# Mutating a minibinder at a helix-and-strand surface of pyridoxamine 5'-phosphate oxidase

The surface our binder covers has two neighbouring parts: a helix carrying both charged and oily side chains, and a set of strands offering hydrophobic contacts, arginines and backbone hydrogen bonds. It belongs to pyridoxamine 5'-phosphate oxidase from Embleya, and our binder is a 79-residue miniprotein. None of these binders has been made or assayed; structures and outcomes alike are computed.

Here is the target: MSEDLVTTRPLARRETLELMAGARVGRVVVSEGALPAVHLVTFAFDGESVVFRAPADSTLAKAAGDAVVAFQADHIDPTTLTGWTGTITGHASRVRAPAAVVRPEHPLSEAGHGQNQAWFSITSELVTGLLVRHTTGSGAPSGQATGAGSAPSSGA

And here is the starting design: SRILRAKSPKRTINDPARKGYVILLETPNNLIFYIESDPDPLYALDFDPKNGNITRFYMLDGEEPDIDASDISVEVLDN

Modelled complex:
């Protein structure tokens, strides 16, 4: 049987957050009128919290002012299907502007420039990450993947 | 301007199945990767982007690395 599969393994919290900290663009998922909505943001971490900005009058700003939201970032090569994804579920709230050193490097540009920006923070309450790999049919046997010092079952 | 990138981790002579490494994240100051034959653990390098010197080498799960930093070469790439 061929082993040509897209596989995943869980990442630890620290692994997930460190990978996510190297990204610059992510997605905030909010509830808008009982429907899920996905908003592209540039972001940075302030400690373990995600910080981003949005126009103060935007639907994102209204939805992220005091709510539980999801935030997702990834990097998966579309050719090799290799990479990672991370998701944070946590409380979003409006905050004061963070220190310049922790701000996203590149704000998103929108038509209608000049509107006030508001800052938001998402606490990293639940963090899930996956390492994504594409393996070929010559991959290692699945039993060898558990080789953390345990001998294989002797009952051949 | 220049962007620093790590070269593949060198294969050890005692691991003929190891085929290289896979880069998961690359920024001007940081590289996160895993060894292709063994995707756990993930490794991280912090480096000085001006000279390519490794300033920190660690495993992302907090354990000490089981490979030697001297087996890792960093290459300065022209932009």
């Amino acid at each position: 049987m061929s082993e040509d599969l897209v596989t995943t393994r869980p990442l630890a919290r620290r692994e997930t957050l460190e990978l996510m900290a190297g990204a610059r663009v992510g997605r905030v998922v909010v509830s808008e009128g009982a429907l899920p909505a996905v908003h592209l943001v540039t972001f940075a971490f302030d400690g373990e919290s995600v910080v981003f900005r949005a126009p103060a009058d935007s639907t994102l700003a209204k939805a992220a002012g005091d709510a539980v939201v999801a935030f997702q970032a990834d990097h998966i090569d579309p050719t090799t299907l290799t990479g990672w994804t991370g998701t944070i579920t946590g409380h979003a709230s409006r905050v004061r502007a963070p220190a310049a050193v922790v701000r996203p490097e590149h704000p998103l540009s929108e038509a209608g420039h000049g509107q006030n920006q508001a800052w938001f923070s998402i606490t990293s309450e639940l963090v899930t990450g996956l390492l994504v790999r594409h393996t070929t049919g010559s991959g290692a046997p699945s039993g060898q993947a558990t080789g953390a010092g345990s001998a294989p079952s002797s009952g051949a | 301007s220049r962007i620093l990138r790590a070269k593949s981790p060198k294969r050890t002579i005692n691991d003929p199945a190891r085929k290289g490494y896979v880069i998961l994240l690359e920024t001007p100051n940081n590289l996160i990767f895993y060894i292709e034959s063994d995707p756990d653990p993930l490794y991280a390098l912090d480096f000085d982007p001006k000279n390519g010197n490794i300033t920190r080498f660690y495993m992302l799960d907090g354990e000490e690395p089981d490979i030697d930093a001297s087996d890792i070469s960093v290459e300065v790439l022209d932009n």

Let's get our bearings. Against the target's helix, the binder places L25, I32, L42 and L60, while its Y58 hydrogen-bonds to target E18. Over on the strands, binder L24 and Y34 share target L131, and binder P39 and D40 hold target R9. We compare each variant with the current lead, the best design up to that point.

## Y34I and L42H

We begin with Y34I and L42H, and predicted binding is weaker. In the starting design, binder Y34 rests on target L131 and R133, and binder L42 on target L11 and E15. The variant cannot be placed reliably on the target, so we have no new contacts to read. Losing the ring could matter, as could making an oily position polar.

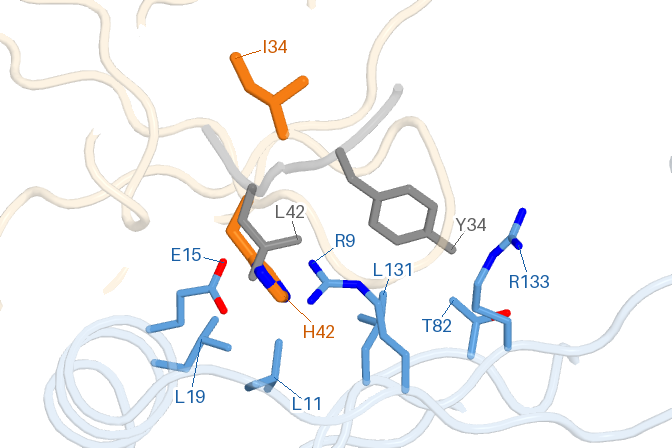
Y34I and L42H laid onto the earlier design's pose, with old side chains gray, new ones orange, and target residues, including L11, E15, L131 and R133, blue. Only one of the repeated predictions is pictured each time, with dashes for its possible hydrogen bonds; only those that persist from model to model count as bonds in the text.

## Y34N and P39W

Pairing Y34N with P39W lowers predicted affinity. Binder P39 normally lies against target R133 and makes a backbone hydrogen bond with target R9. No dependable arrangement emerges for this variant. Tryptophan may crowd that loop, and asparagine offers much less packing surface than tyrosine, but we can't separate the two effects.

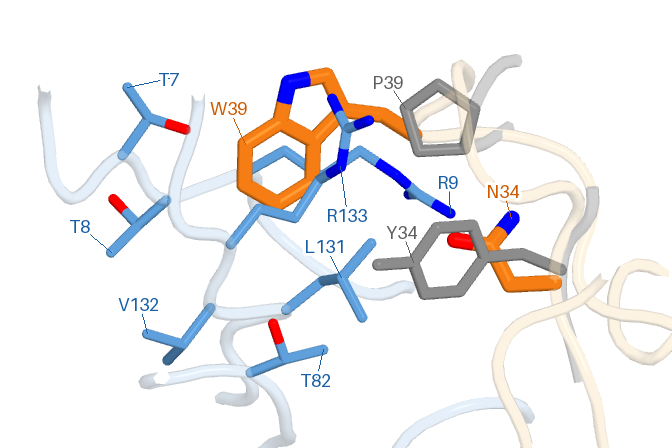
Y34N and P39W overlaid on the earlier pose, near target R9, L131 and R133.

## D40K and R56P

With D40K and R56P, the design is predicted to bind more weakly. Binder D40 forms a salt bridge with target R9, whereas binder R56 sits near a like charge, target R14. The variant's placement is uncertain, so we reason from chemistry: lysine would turn an attraction into a repulsion, and proline, though it removes a positive charge, may disrupt its own strand.

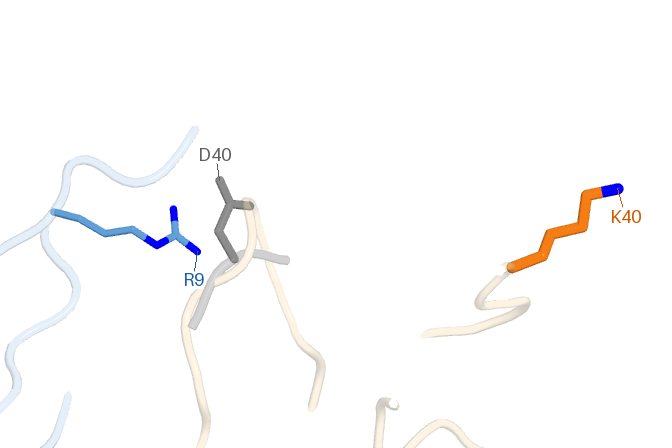
D40K beside target R9, superimposed on the earlier pose.

## I32M and L60R

Next come I32M and L60R, which together are expected to hurt. Both positions face the target's helix, binder I32 covering E18 and L19, and binder L60 covering E15 and E18. Arginine might look attractive beside two glutamates, but glutamate also has a hydrocarbon stem that leucine can lean on. With no trustworthy model of this complex, the cause stays open, and we keep the starting design.

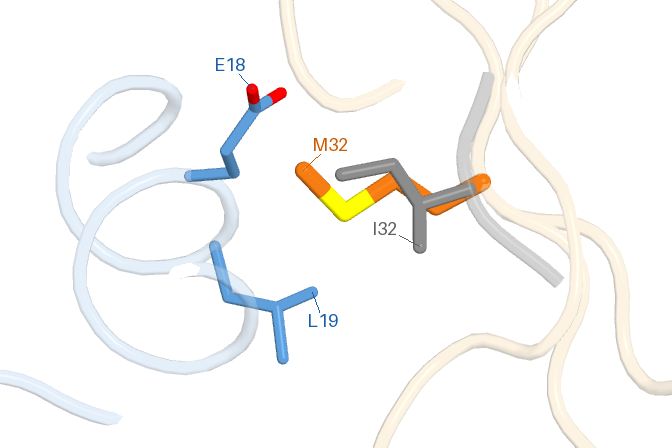
I32M set onto the earlier pose, with target E18 and L19.

## L25S

The single mutation L25S improves predicted binding. On the binder's second strand, leucine presses against target L19 and G22; serine only grazes them, and the binder shifts. Why would less contact help? One possibility is that the leucine props the binder away from a better fit. This variant becomes the current lead.

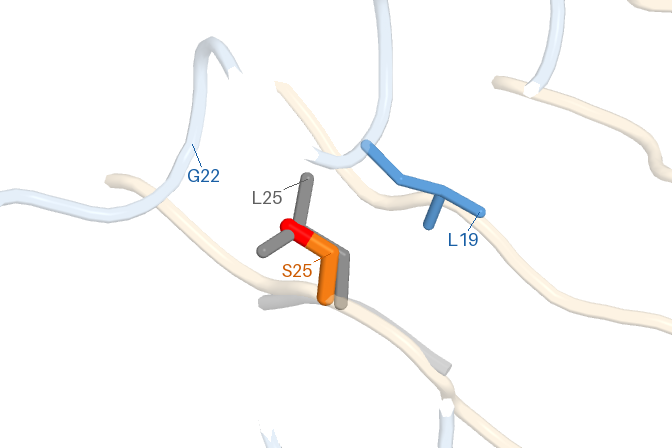
L25S near target L19 and G22, with the old binder laid onto the new pose.

## R5H

R5H leaves predicted binding essentially unchanged. Neither side chain at this binder loop position makes a lasting contact with the target. The binder does move, and its E36 loses contact with target P141, apparently at little cost. We stay with R5.

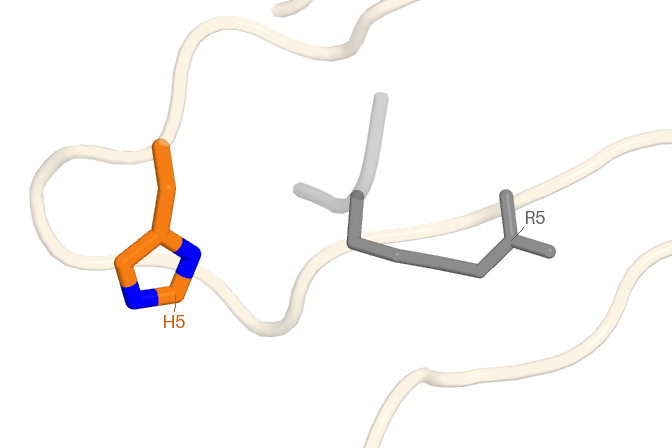
R5H, with the old binder laid onto the new pose and no target residue near enough to draw.

## R5L and Y34W

Combine R5L with Y34W, and predicted affinity is lower. Binder position 5 still has no stable partner. The tryptophan keeps target L131 and reaches T82 and P141, but gives up R133. As the binder shifts, its L42 comes off target L11 and E15, and its E36 off target P141. The larger ring may be finding room at the expense of packing elsewhere.

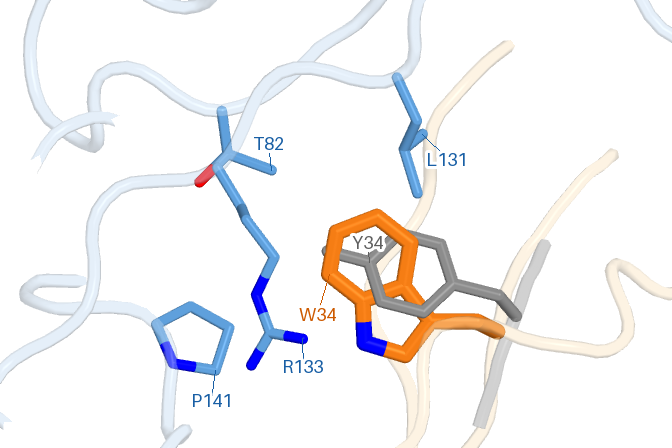
Y34W among target T82, L131, R133 and P141.

## R11L and M59R

The variant carrying R11L and M59R is predicted to bind more tightly. Binder position 11, on the first strand, has no consistent target contact before or after. Position 59, on the fifth strand, goes from none to brushing target R14, a like charge. The binder shifts, but these contacts don't explain the gain. Both mutations join L25S in the current lead.

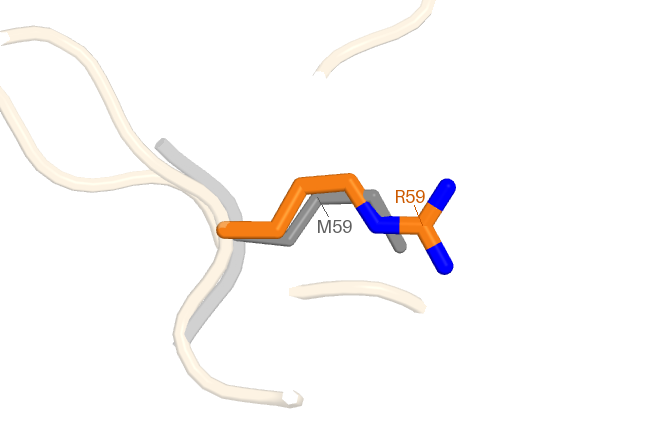
M59R, with no target residue within drawing range.

## I32V

Now I32V, and predicted binding is greatly reduced. From the binder's third strand, isoleucine spans target E18 and L19; valine retains only L19, and the binder moves. The difference is just one carbon, and nothing else is mutated, which suggests that reach across this part of the helix matters a great deal.

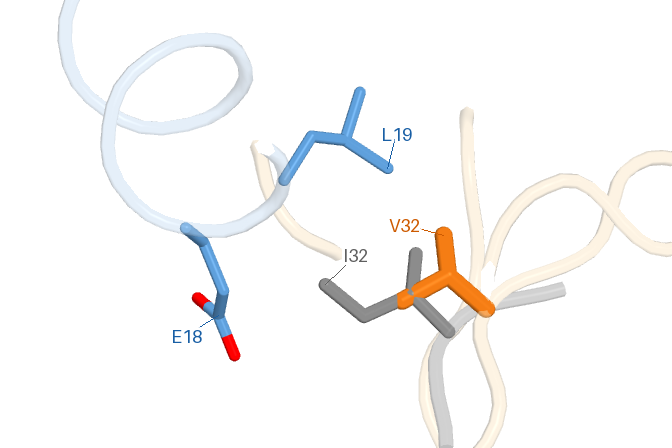
I32V facing target E18 and L19.

## L24I

With L24I, predicted binding is weaker. In the current lead, this second-strand leucine nestles against target L19, G83 and L131, with a backbone hydrogen bond to W84. Isoleucine preserves all but the G83 contact. The binder also resettles: its L60 gains a backbone hydrogen bond to target R14, while its L42 leaves target E15. Since the two side chains are isomers, the likely issue is where they branch.

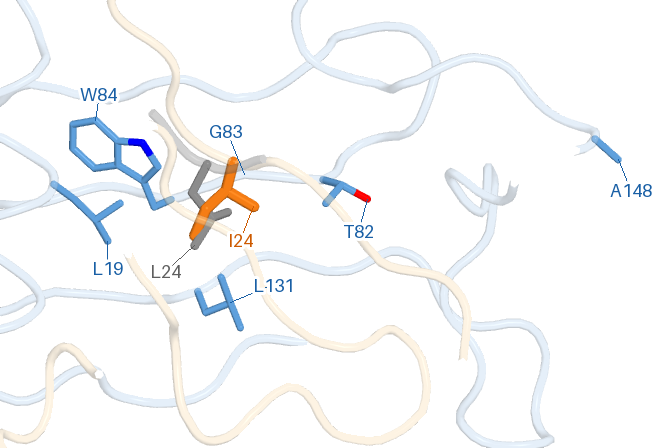
L24I surrounded by target L19, G83, W84 and L131.

## L24W and I32Y

Putting L24W and I32Y together gives much lower predicted affinity. The binder's original leucine and isoleucine both meet target L19, and with large aromatics in their place, no convincing bound arrangement appears. Overcrowding is a reasonable inference, though either ring could be responsible.

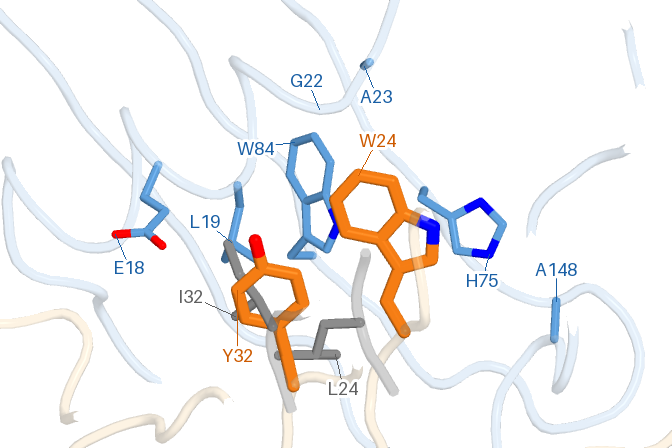
L24W and I32Y, with target residues including E18, L19, H75 and W84.

## P28D and Y34I

For P28D with Y34I, predicted binding is about unchanged. The binder's loop proline only skims target R24, and aspartate finds no regular partner. At binder position 34, firm packing against target L131 becomes a light touch.

The binder shifts, bringing its V22 onto target T82 and its L42 onto target L19. Binder D40 trades packing for a backbone hydrogen bond with target R9 and moves away from the like-charged target E15, while binder Y58 loses its hydrogen bond to target E18. Gains and losses may simply cancel. Neither mutation is kept.

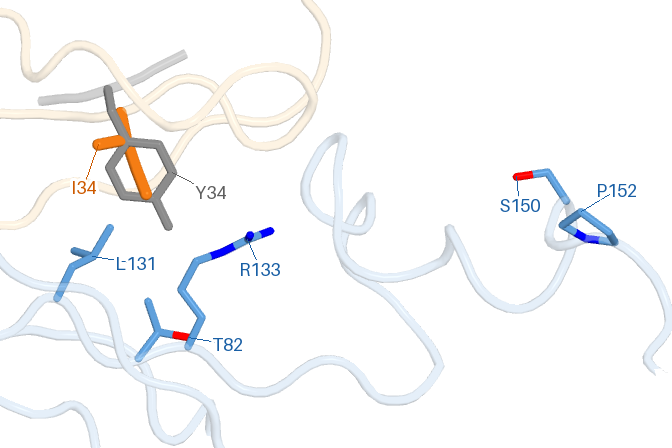
Y34I with target T82, L131, R133, S150 and P152.

## G20K and N30K

Two lysines, G20K and N30K, make predicted binding stronger. Binder position 20, in a loop, engages nothing consistently either way. Position 30, on the third strand, previously has no stable partner and now forms a salt bridge with target E18. That charge pair is the plausible explanation, although no variant isolates it. We carry both lysines into the current lead.

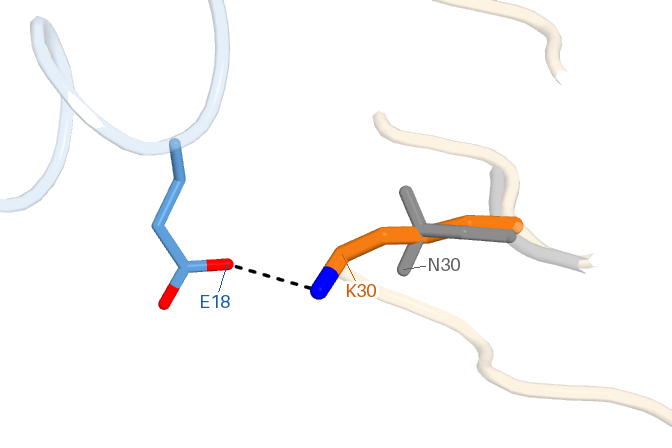
N30K next to target E18.

## Y34I and A69V

Y34I, this time with A69V, is expected to hurt. Binder Y34 now lies across target T82, L131 and R133, and isoleucine misses T82. Binder loop position 69 makes no persistent contact in either form. After a shift, binder L42 picks up target L11 and L19, but binder Y58 again loses its hydrogen bond to target E18. Recall that Y34I with P28D is roughly neutral, so its cost may depend on the surrounding sequence.

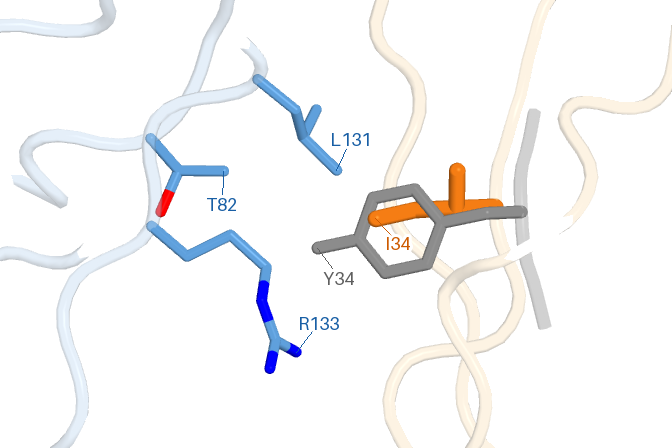
Y34I against target T82, L131 and R133.

## K20L and L60A

With K20L and L60A, the design is predicted to bind far more weakly. The binder's new L20 makes only glancing contact with target A145. Binder L60, in a loop, bridges target E15 and E18, but alanine reaches only E15, and the binder adopts a different placement altogether. Lost coverage of the helix is the likelier cause.

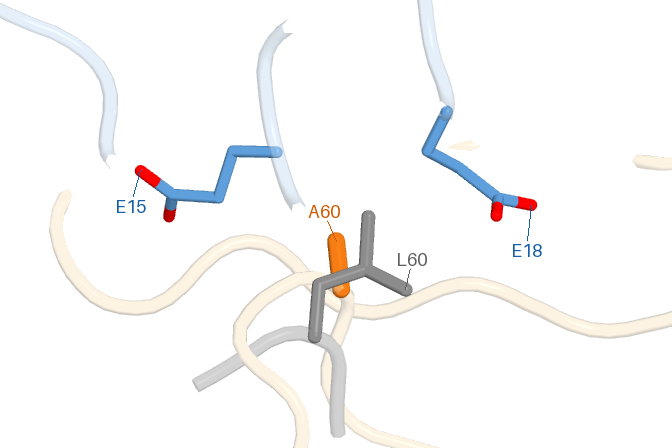
L60A opposite target E15 and E18.

## L11I and L60N

Predicted binding is sharply reduced by the binder mutations L11I and L60N. Position 11 remains without a steady partner. Asparagine 60 still rests on target E15, but exchanges packing on E18 for a hydrogen bond. The shifted binder even adds contacts through L42, which meets target L11 and makes a backbone hydrogen bond with target E15. Perhaps these polar interactions, which compete with water, cannot repay the loss of leucine's hydrophobic surface.

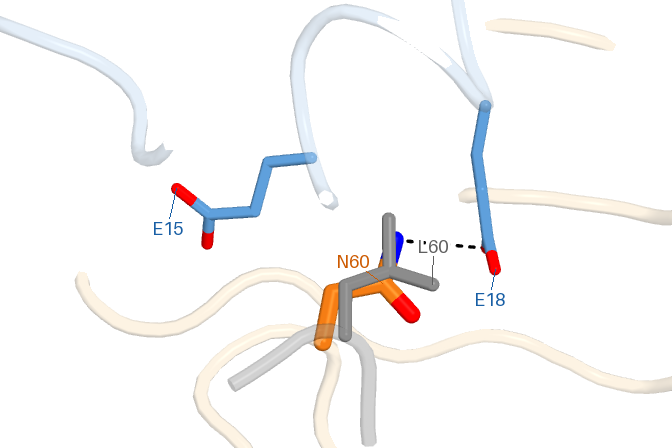
L60N alongside target E15 and E18.

## L31I and Y34S

Under L31I and Y34S, predicted affinity is far lower. Both sit on the binder's third strand, but position 31 holds no target contact before or after. Serine 34 loses the tyrosine's whole patch of target T82, L131 and R133, and as the binder moves, its L24 slips off target L19. Serine is probably too small and polar to cover this surface, and the current lead stands.

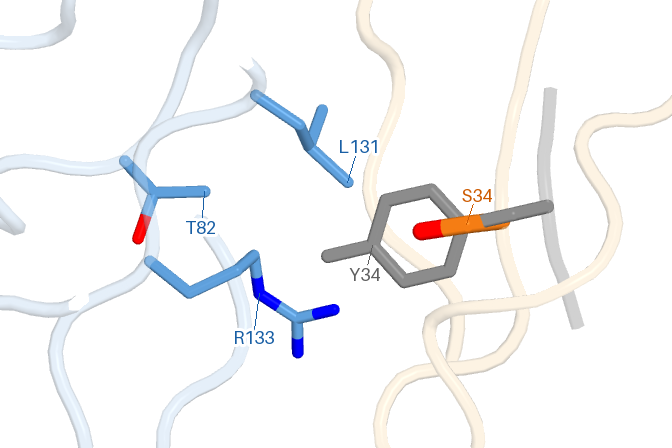
Y34S beside target T82, L131 and R133.

## What this target wants from a binder

The best design overall carries R11L, G20K, L25S, N30K and M59R. Its predicted binding is far stronger than the starting design's, and its interface is modelled with confidence.

Here is its sequence: SRILRAKSPKLTINDPARKKYVILSETPNKLIFYIESDPDPLYALDFDPKNGNITRFYRLDGEEPDIDASDISVEVLDN

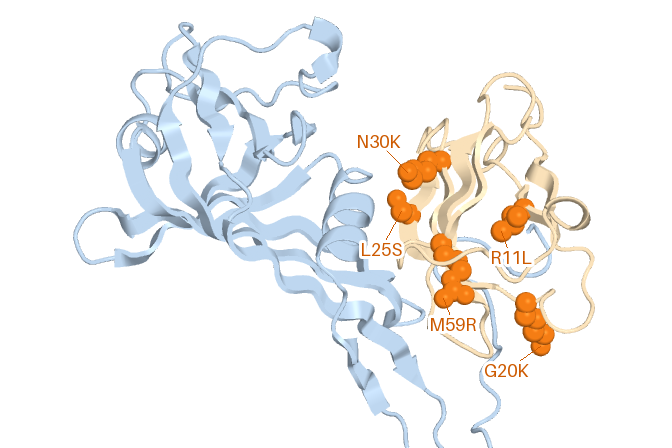
The whole final complex, with the target pale blue, the binder pale orange, and side chains that differ from the start as orange spheres.

Along the target's helix, the predictions favor aliphatic side chains with enough reach: isoleucine at binder position 32, over target E18 and L19, and leucine at 60, over target E15 and E18. Polar partners fit around that packing, with binder K30 and Y58 both engaging target E18. At binder position 25, small serine is preferred to leucine, and in the final model nearby T27 covers target G22.

On the target's strands, they favor leucine at binder position 24, fitted against target G83 and L131 and backbone-bonded to W84. Tyrosine is the best-supported choice at 34, with isoleucine tolerated in only one setting. Binder P39 and D40 retain their hold on target R9, though the evidence for keeping them comes from paired mutations.

The predictions argue most directly against shortening binder position 32 or changing the branching at 24. Paired mutations also caution against large rings at those two sites, small polar residues at 34, a positive charge at 40, and a small or polar replacement for leucine 60, even beside the target's glutamates.